# Mutating a minibinder against an Hpt domain-containing protein

The target is an Hpt domain-containing protein from Caproicibacterium.

Target sequence: MSKLTDLLNVYGADTIPTMERFLQDEEMYLDCLLSFSKDEGFQKLEAALQEKNFSAAFDDAHMLKGVAANLGLTPLYKTICVLVEALRTHDYANCDQQLHDIKIEKVRMEKIILQ

Starting binder, 66 residues: MKRSLKFSDSYRRIIRSFFKRYLKQNGEIDDESIDELARFLVDQFGDIFPDKDEVKELLEEFKREL

This is the structural model for those sequences.
Amino acid sequence: MSKLTDLLNVYGADTIPTMERFLQDEEMYLDCLLSFSKDEGFQKLEAALQEKNFSAAFDDAHMLKGVAANLGLTPLYKTICVLVEALRTHDYANCDQQLHDIKIEKVRMEKIILQ
Amino acid sequence: MKRSLKFSDSYRRIIRSFFKRYLKQNGEIDDESIDELARFLVDQFGDIFPDKDEVKELLEEFKREL
């Protein structure tokens, strides 16, 4: 087991299918993961929610959800899913807490895998 | 189509990474190879990846940058 797969397992990632999708290319995976950690979509999502532009927030969150799934980041993916489903059903009461949960989990992912 | 045609930086990076990998392994990439690579990406990454035509369009953009 490589160091990367150990870190992914500690984090709780969907490691085996994810590395299969990335052709076992750990360097490529890490490059994509690093890019995701810096994705402007997180800032755009926060701005959209602050402006109560829930249509834009849904588009931003849905995109981040997809990338998190593609990178196998199951715990982060689940936090984004909560916000996406709330936005899909026009349930805006808890969007601030849902965004906060996403940001906390993103930091946890970064500290475990990208250190 | 405004929503379906937007690529996040992350999706662009994933597609570009596979493009670079293909180019490194094969030395070149032609139109048939772009179609094959686009199909592979859509098949492997499922519904939440942009559709095949959008992926193909981006791969063609990367080829033109060579």
């Amino acid at each position: 087991m490589s160091k990367l797969t150990d870190l992914l397992n500690v984090y709780g990632a969907d490691t085996i299918p994810t590395m299969e999708r990335f052709l076992q290319d750990e360097e490529m995976y890490l490059d994509c993961l690093l890019s995701f950690s810096k994705d402007e979509g997180f800032q755009k999502l926060e701005a959209a929610l602050q402006e109560k532009n829930f249509s834009a927030a849904f588009d931003d969150a849905h995109m981040l959800k997809g990338v998190a799934a593609n990178l196998g980041l199951t715990p982060l993916y689940k936090t984004i899913c909560v916000l996406v489903e709330a936005l899909r059903t026009h349930d805006y009461a808890n969007c601030d807490q849902q965004l906060h949960d996403i940001k906390i989990e993103k930091v946890r992912m970064e500290k475990i895998i990208l250190q | 189509m405004k929503r379906s045609l937007k690529f996040s930086d992350s999706y662009r990076r994933i597609i570009r990474s596979f493009f670079k990998r293909y180019l490194k392994q094969n030395g070149e990439i032609d139109d048939e190879s772009i179609d094959e690579l686009a199909r592979f990406l859509v098949d492997q990454f499922g519904d939440i990846f942009p559709d095949k035509d959008e992926v193909k369009e981006l791969l063609e953009e990367f080829k033109r940058e060579l």

All structures and outcomes here are computed predictions, and none has been tested by experiment.

1. The binder's Gly46 lies in a loop and makes no lasting contact with the target. For predicted binding, is G46D an upgrade or a downgrade? Neither; it is a sideways move, and the starting design remains the incumbent, the best so far. Asp46 only grazes the target's Asn70, and the binder's Tyr11 gains a hydrogen bond to the backbone of target Gly66, without apparent benefit.

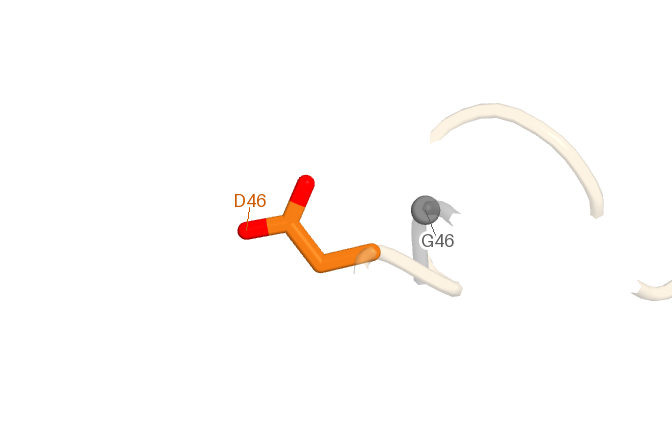
G46D, with no target residue near enough to draw; close-ups show the old side chain in gray, the new in orange and target residues in blue. Only one of the repeated predictions is pictured each time, with dashes for its possible hydrogen bonds; some don't hold up in repeat predictions, and the text doesn't count them.

2. The binder's Tyr11, in helix 1, rests on the target's Met63 and Val67, while loop residue Asp47 has no steady partner. Do Y11E and D47K undermine the incumbent's predicted binding? No, the mutant keeps pace, though it is not adopted. Glu11 retains only Val67, and Lys47 finds no partner. The ring seems dispensable here, although the two mutations could be masking each other.

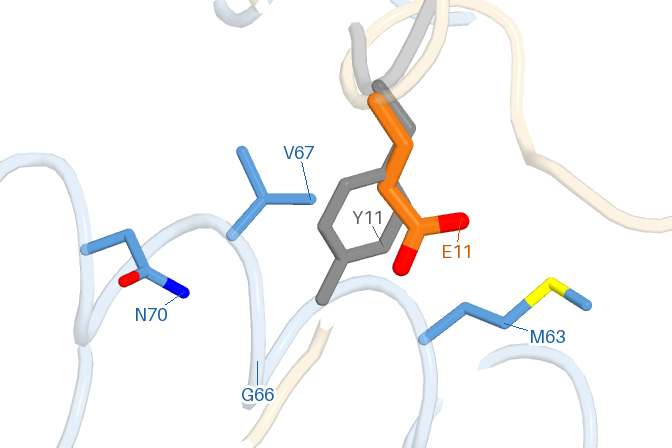
Y11E, with the target's Met63, Gly66, Val67 and Asn70.

3. In binder helix 1, Arg13 lies against the target's Asp31, Cys32 and Ser35, forming a salt bridge with Asp31. Phe18 nestles against the target's Phe22, Leu23 and Met28. Is complex formation predicted to be favored or disfavored by R13W with F18L? Strongly disfavored. Trp13 keeps the same neighbors without the salt bridge, and Leu18 reaches only Met28. Poorer coverage of that hydrophobic patch is a plausible cause, but neither mutation is isolated.

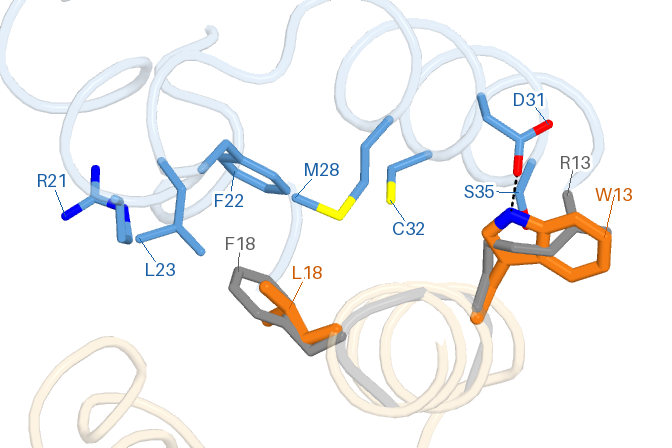
R13W and F18L, with target residues including Phe22, Leu23, Met28, Asp31 and Ser35.

4. The binder's Arg13 pairs with the target's Asp31, and its loop residue Ile48 sits on target Gly66. How is the R13N, I48L mutant expected to bind compared with the incumbent? More tightly, so it takes over with both mutations. Asn13 hydrogen-bonds to the target's Ser35, and Leu48 stays on Gly66. The salt bridge appears expendable, and a neutral amide may suit the serine, though the credit cannot be divided.

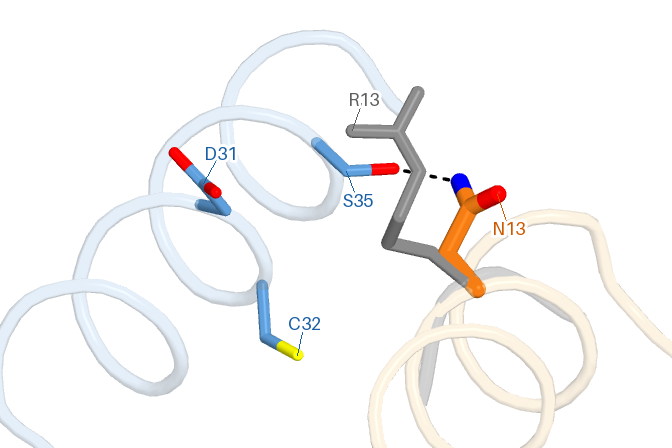
R13N, with the target's Asp31, Cys32 and Ser35.

5. The binder's Asp47 has no stable target contact. Is D47K alone a predicted upgrade or downgrade? A downgrade. Lys47 is equally unattached, while binder Ser10 adds a backbone hydrogen bond to target Asp39 and binder Leu48 meets target Asn70. These contacts do not explain the loss.

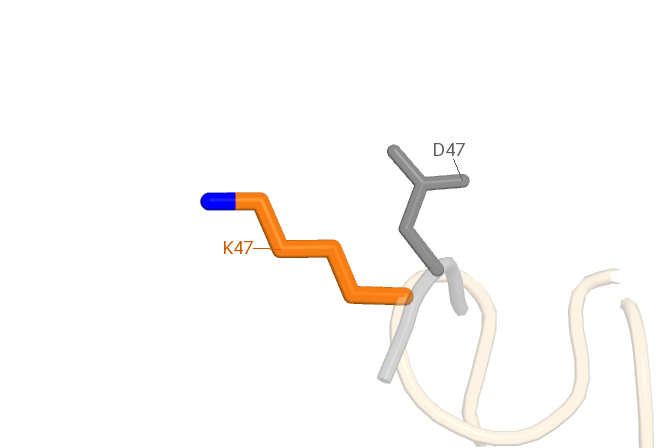
D47K, with no target residue close enough to draw.

6. The binder's Phe18 covers the target's Phe22, Leu23 and Met28. Does F18K undermine what the incumbent does well in the model? Yes, severely. The mutant cannot be placed on the target with confidence, so its contacts are unknown. Burying a charge against this oily patch would probably be costly.

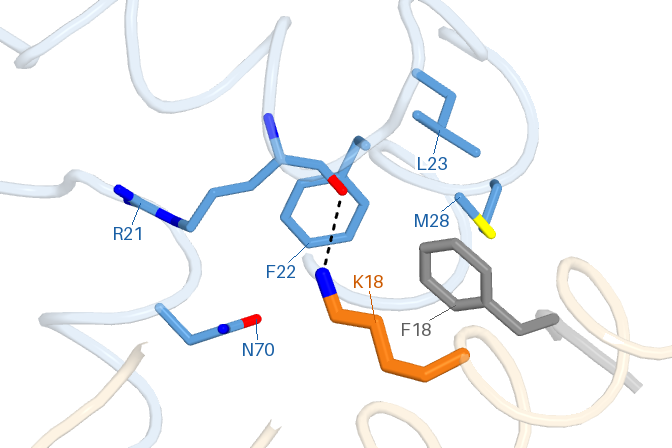
F18K, with the target's Arg21, Phe22, Leu23, Met28 and Asn70.

7. The binder's Arg21, in helix 1, leans on the target's Leu23 and Met28 and forms a salt bridge with Asp25. Binder Phe49, in a loop, brushes target Asn70. Do R21K and F49P favor or disfavor the predicted complex? They disfavor it. Lys21 preserves the arginine's contacts, salt bridge included, while Pro49 has no steady partner. Proline may distort the loop, or lysine may be an imperfect substitute.

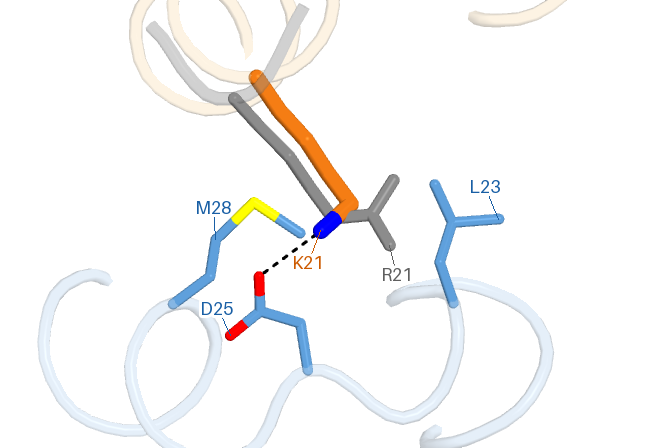
R21K, with the target's Leu23, Asp25 and Met28.

8. The binder's Tyr11 touches target Met63, Gly66 and Val67, its Arg21 pairs with target Asp25, and its Phe49 skims target Asn70. Its loop residue Phe45 lies on the target's Arg21, Phe22 and Asn70. How does modelled binding compare after Y11F, R21M, F45Y and F49P? It is far weaker, and the binder shifts position. Phe11 leaves Gly66, Met21 cannot form the salt bridge, Tyr45 keeps only Asn70, now with a hydrogen bond, and Pro49 loses touch. Binder Phe18 and Phe40 both come off target Leu23. Disruption around the hydrophobic patch may be responsible, but no single mutation can be blamed.

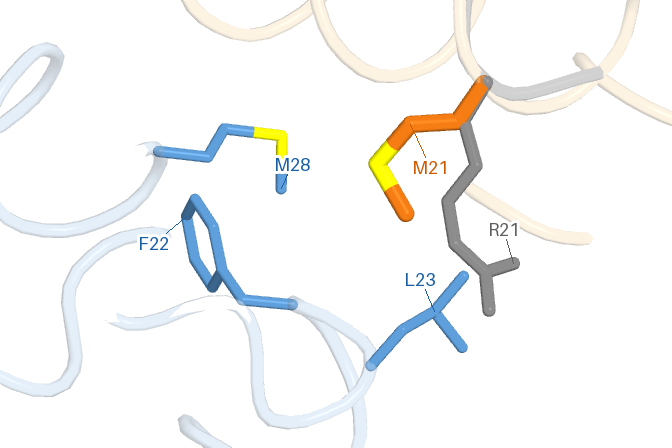
R21M, with the old binder overlaid on the new pose and the target's Phe22, Leu23 and Met28.

9. The binder's Ser10, in helix 1, fits against the target's Phe36 and Val67 and hydrogen-bonds to Asp39. Is S10W an upgrade or a downgrade for predicted binding? A large downgrade. Trp10 additionally reaches the target's Ser35 and Leu71, but the hydrogen bond disappears and binder Ser8 leaves target Met63. The site probably suits a small hydroxyl-bearing side chain better than a bulky ring.

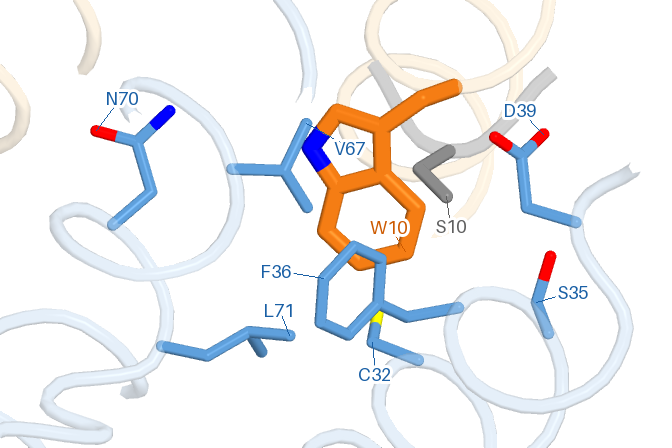
S10W, with target residues including Ser35, Phe36, Asp39, Val67 and Leu71.

10. The binder's Asp9, in helix 1, sits near the target's Glu40, which is also negative. Does D9Q undermine the incumbent's predicted binding? No, it builds on it, and Gln9 is carried forward. The glutamine lightly touches the target's Lys38, Asp39 and Glu40, and binder Ser10 gains a backbone hydrogen bond to Asp39. Relief of charge repulsion is the likely benefit.

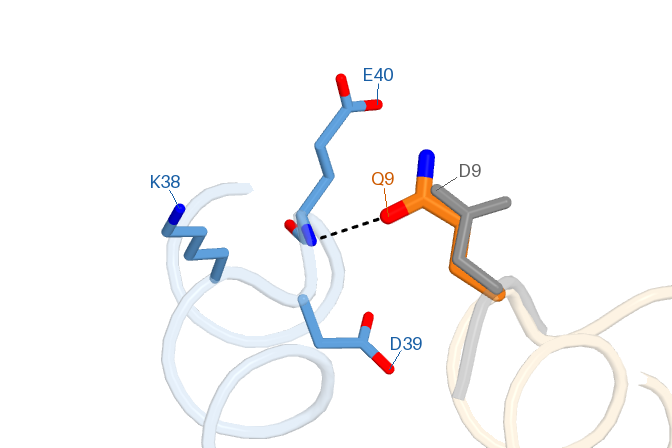
D9Q, with the target's Lys38, Asp39 and Glu40.

11. The binder's Ile14, in helix 1, contacts target Cys32. Binder Leu48 rests on target Gly66 and makes a backbone hydrogen bond with Asn70. Is the modelled complex favored or disfavored by I14V and L48I? Heavily disfavored. Val14 touches the target's Phe22 and Cys32, and Ile48 touches Gly66, Ala69 and Asn70. However, binder Tyr11 loses the hydrogen bonds it makes in the incumbent, to Asn70 and the Gly66 and Val67 backbone. The shorter valine may seat the helix differently, but its effect is not isolated.

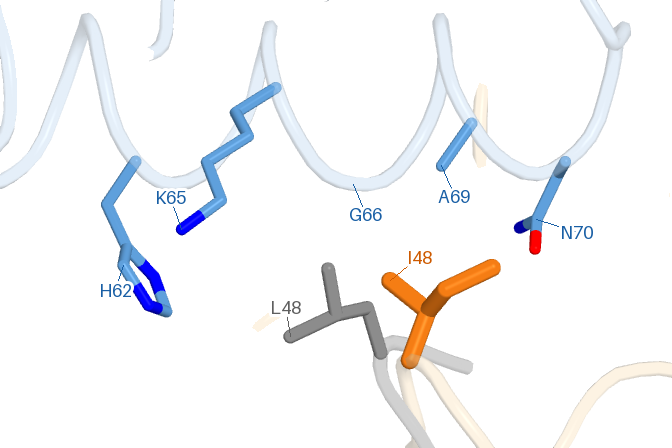
L48I, with the target's His62, Lys65, Gly66, Ala69 and Asn70.

12. The binder's loop residue Lys6 grazes target Met63, and its Gln9 grazes target Lys38, Asp39 and Glu40. Binder Phe18 and Arg21 share the target's Leu23 and Met28, with the arginine also bridging to Asp25. How is the K6E, Q9Y, F18W, R21A mutant expected to bind? Much more weakly than the incumbent. Glu6 gains a salt bridge to target Lys44, Tyr9 skims Ser35 and Asp39, and Trp18 still covers the hydrophobic patch. Ala21 retains just a faint touch on Met28, binder Phe40 leaves Leu23, and binder Tyr11 loses hydrogen bonds. Removing the arginine or crowding the patch could each contribute.

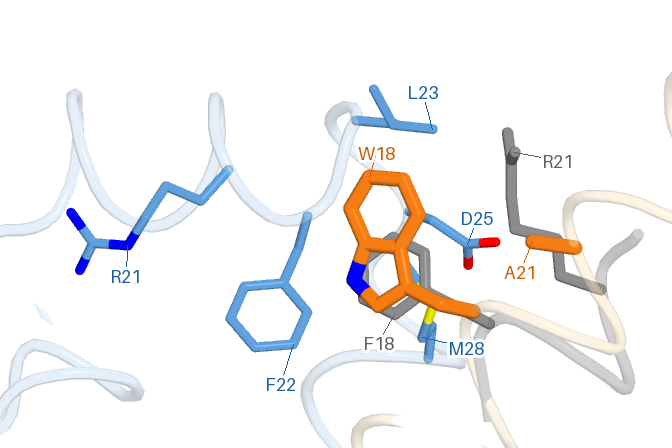
F18W and R21A, with the target's Arg21, Phe22, Leu23, Asp25 and Met28.

13. The binder's Phe18 lies against target Phe22, Leu23 and Met28, and F18Y adds only a hydroxyl. Is this a predicted upgrade or downgrade? A large downgrade. Tyr18 hydrogen-bonds to the backbone of the target's Arg21 but gives up Phe22, and binder Tyr11 loses its bond to the Gly66 backbone. Accommodating the hydroxyl probably pulls the ring from its best position.

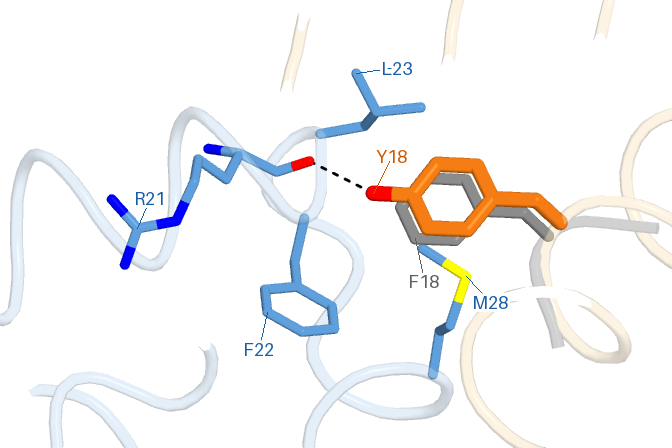
F18Y, with the target's Arg21, Phe22, Leu23 and Met28.

14. The binder's Asp47 still lacks a steady partner. Does D47K undermine predicted binding now that the incumbent carries Gln9? Yes, it does. Lys47 makes no lasting contact, and binder Tyr11 loses its hydrogen bonds to the target's Gly66 and Val67 backbone. Any effect is presumably indirect and depends on context, since the same mutation paired with Y11E made no difference.

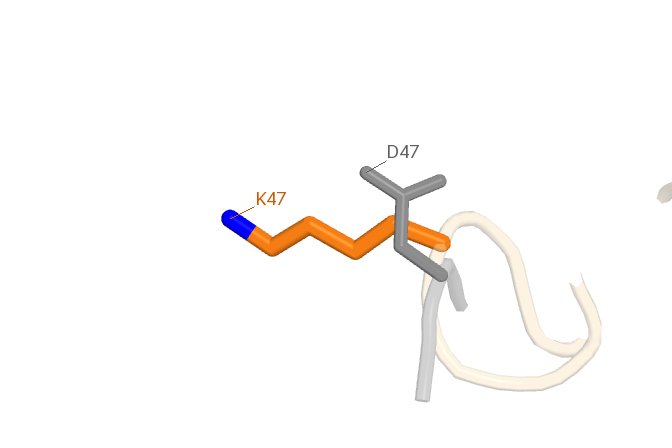
D47K, with no target residue within drawing range.

15. The binder's Arg21 contacts target Leu23, Asp25 and Met28, and its Phe45 contacts the target's Arg21, Phe22 and Asn70. Do R21Y and F45V favor or disfavor complex formation in the model? They strongly disfavor it. Tyr21 keeps only Leu23, Val45 no longer reaches Phe22, and binder Tyr11 loses its hold on the Gly66 and Val67 backbone. Both the missing salt bridge and the thinner hydrophobic cover are plausible causes.

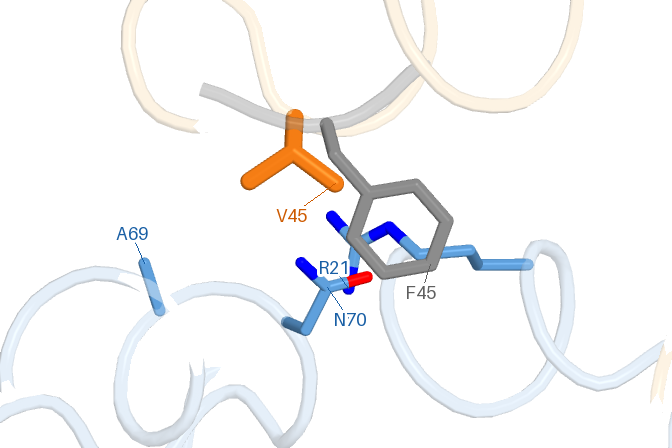
F45V, with the old binder overlaid on the new pose and the target's Arg21, Ala69 and Asn70.

16. The binder's Gln9 is near target Glu40, its Tyr11 hydrogen-bonds to target Gly66, Val67 and Asn70, and its Ile14 touches target Cys32. Its Gln44, in helix 2, brushes the target's Glu20 and Arg21. How does predicted binding compare after Q9D, Y11A, I14V and Q44L? It is weaker. Asp9 again puts like charges together, and Ala11 scarcely reaches Val67. Val14 stays on Cys32, and Leu44 settles against the target's Arg21. New hydrogen bonds, from binder Asn13 and Ser17 to target Asp31 and from binder Asp47 to target Asn70, apparently fail to compensate.

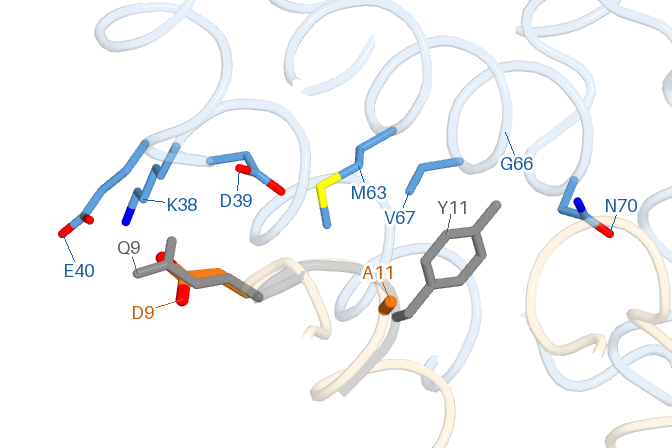
Y11A and Q9D, with target residues including Glu40, Met63, Gly66, Val67 and Asn70.

17. The binder's Gln9 skims the target's acidic Asp39 and Glu40, and its Phe45 spans the target's Arg21, Phe22 and Asn70. Is Q9R with F45Y a predicted upgrade or downgrade? A large downgrade. Arg9 forms a salt bridge with Glu40, but Tyr45 keeps only the target's Arg21. Binder Tyr11 loses its bond to Asn70, and binder Leu48 leaves Gly66. Displacement of the loop by tyrosine may outweigh the new charge pair, though neither mutation is tested alone.

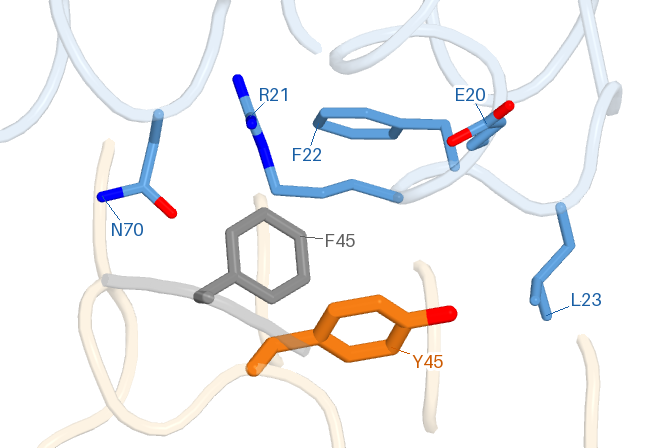
F45Y, with the target's Glu20, Arg21, Phe22, Leu23 and Asn70.

18. The binder's Asn13 touches target Ser35, and its Gln44 brushes the target's Glu20 and Arg21. Binder Gly46 and Leu48 make backbone hydrogen bonds with target Asn70, and Leu48 also rests on Gly66. Do N13Q, Q44N, G46D and L48I undermine the incumbent's predicted binding? No, they build on it, and all are kept. Gln13 reaches target Cys32 as well as Ser35, Asn44 makes a backbone hydrogen bond with the target's Arg21, and Asp46 preserves the bond to Asn70. Ile48 now lies across target His62, Lys65 and Gly66. Binder Leu5 and Ile14 pick up target Met63 and Phe22, respectively. Broader packing may explain the gain, which belongs to the group: G46D alone was neutral earlier, and L48I fared badly alongside I14V.

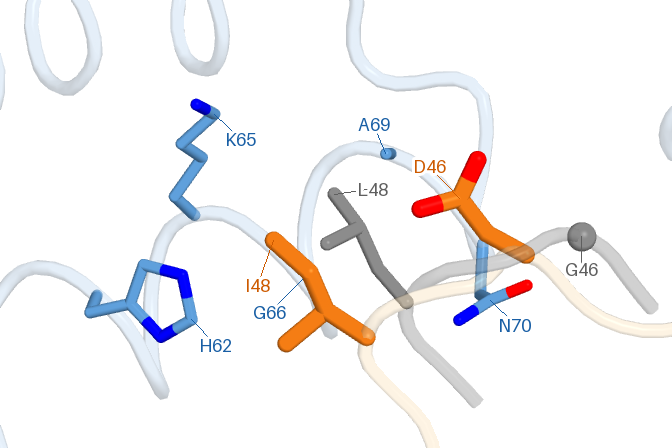
L48I and G46D, with the target's His62, Lys65, Gly66, Ala69 and Asn70.

That mutant is the best overall, with a confidently modelled interface and far better predicted binding than the start. Its net mutations are D9Q, R13Q, Q44N and G46D, as position 48 has returned to isoleucine.

Final binder: MKRSLKFSQSYRQIIRSFFKRYLKQNGEIDDESIDELARFLVDNFDDIFPDKDEVKELLEEFKREL

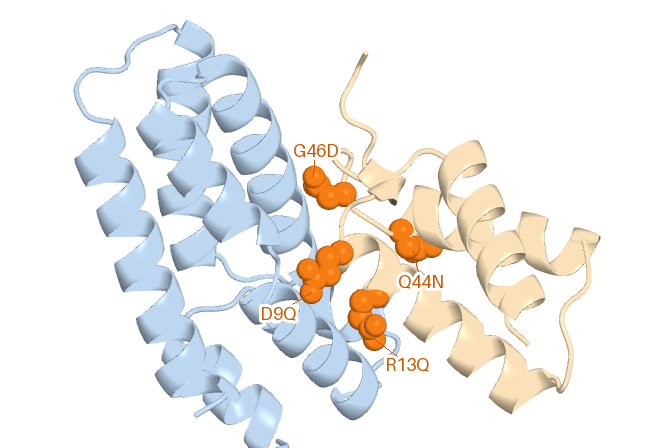
The final complex, with the target in pale blue, the binder in pale orange and side chains that differ from the start as orange spheres.

The predictions favor a binder that covers the target's Phe22, Leu23 and Met28 with phenylalanine at position 18, flanked by Phe45 and by an arginine at 21 that pairs with target Asp25. Lysine or tyrosine at 18 is enough to do serious predicted harm. Evidence for positions 21 and 45, and for keeping Ile14, comes only from combined mutations.

Along binder helix 1, the predictions favor a small serine at 10 to hydrogen-bond with target Asp39, and neutral amides at 9, near target Glu40, and at 13, near target Ser35. Tyr11 supplies hydrogen bonds around target Gly66, Val67 and Asn70, though its replacement was tolerated in one pairing. In the loop, either isoleucine or leucine at 48 can cover target Gly66, depending on the other mutations present.

The predictions argue against a negative charge at binder position 9, a bulky ring at 10, a polar group at 18 and lysine alone at 47. Tyrosine at 45 and proline at 49 are also suspect. In these models, a new salt bridge or hydrogen bond does not rescue a design that disturbs the hydrophobic patch.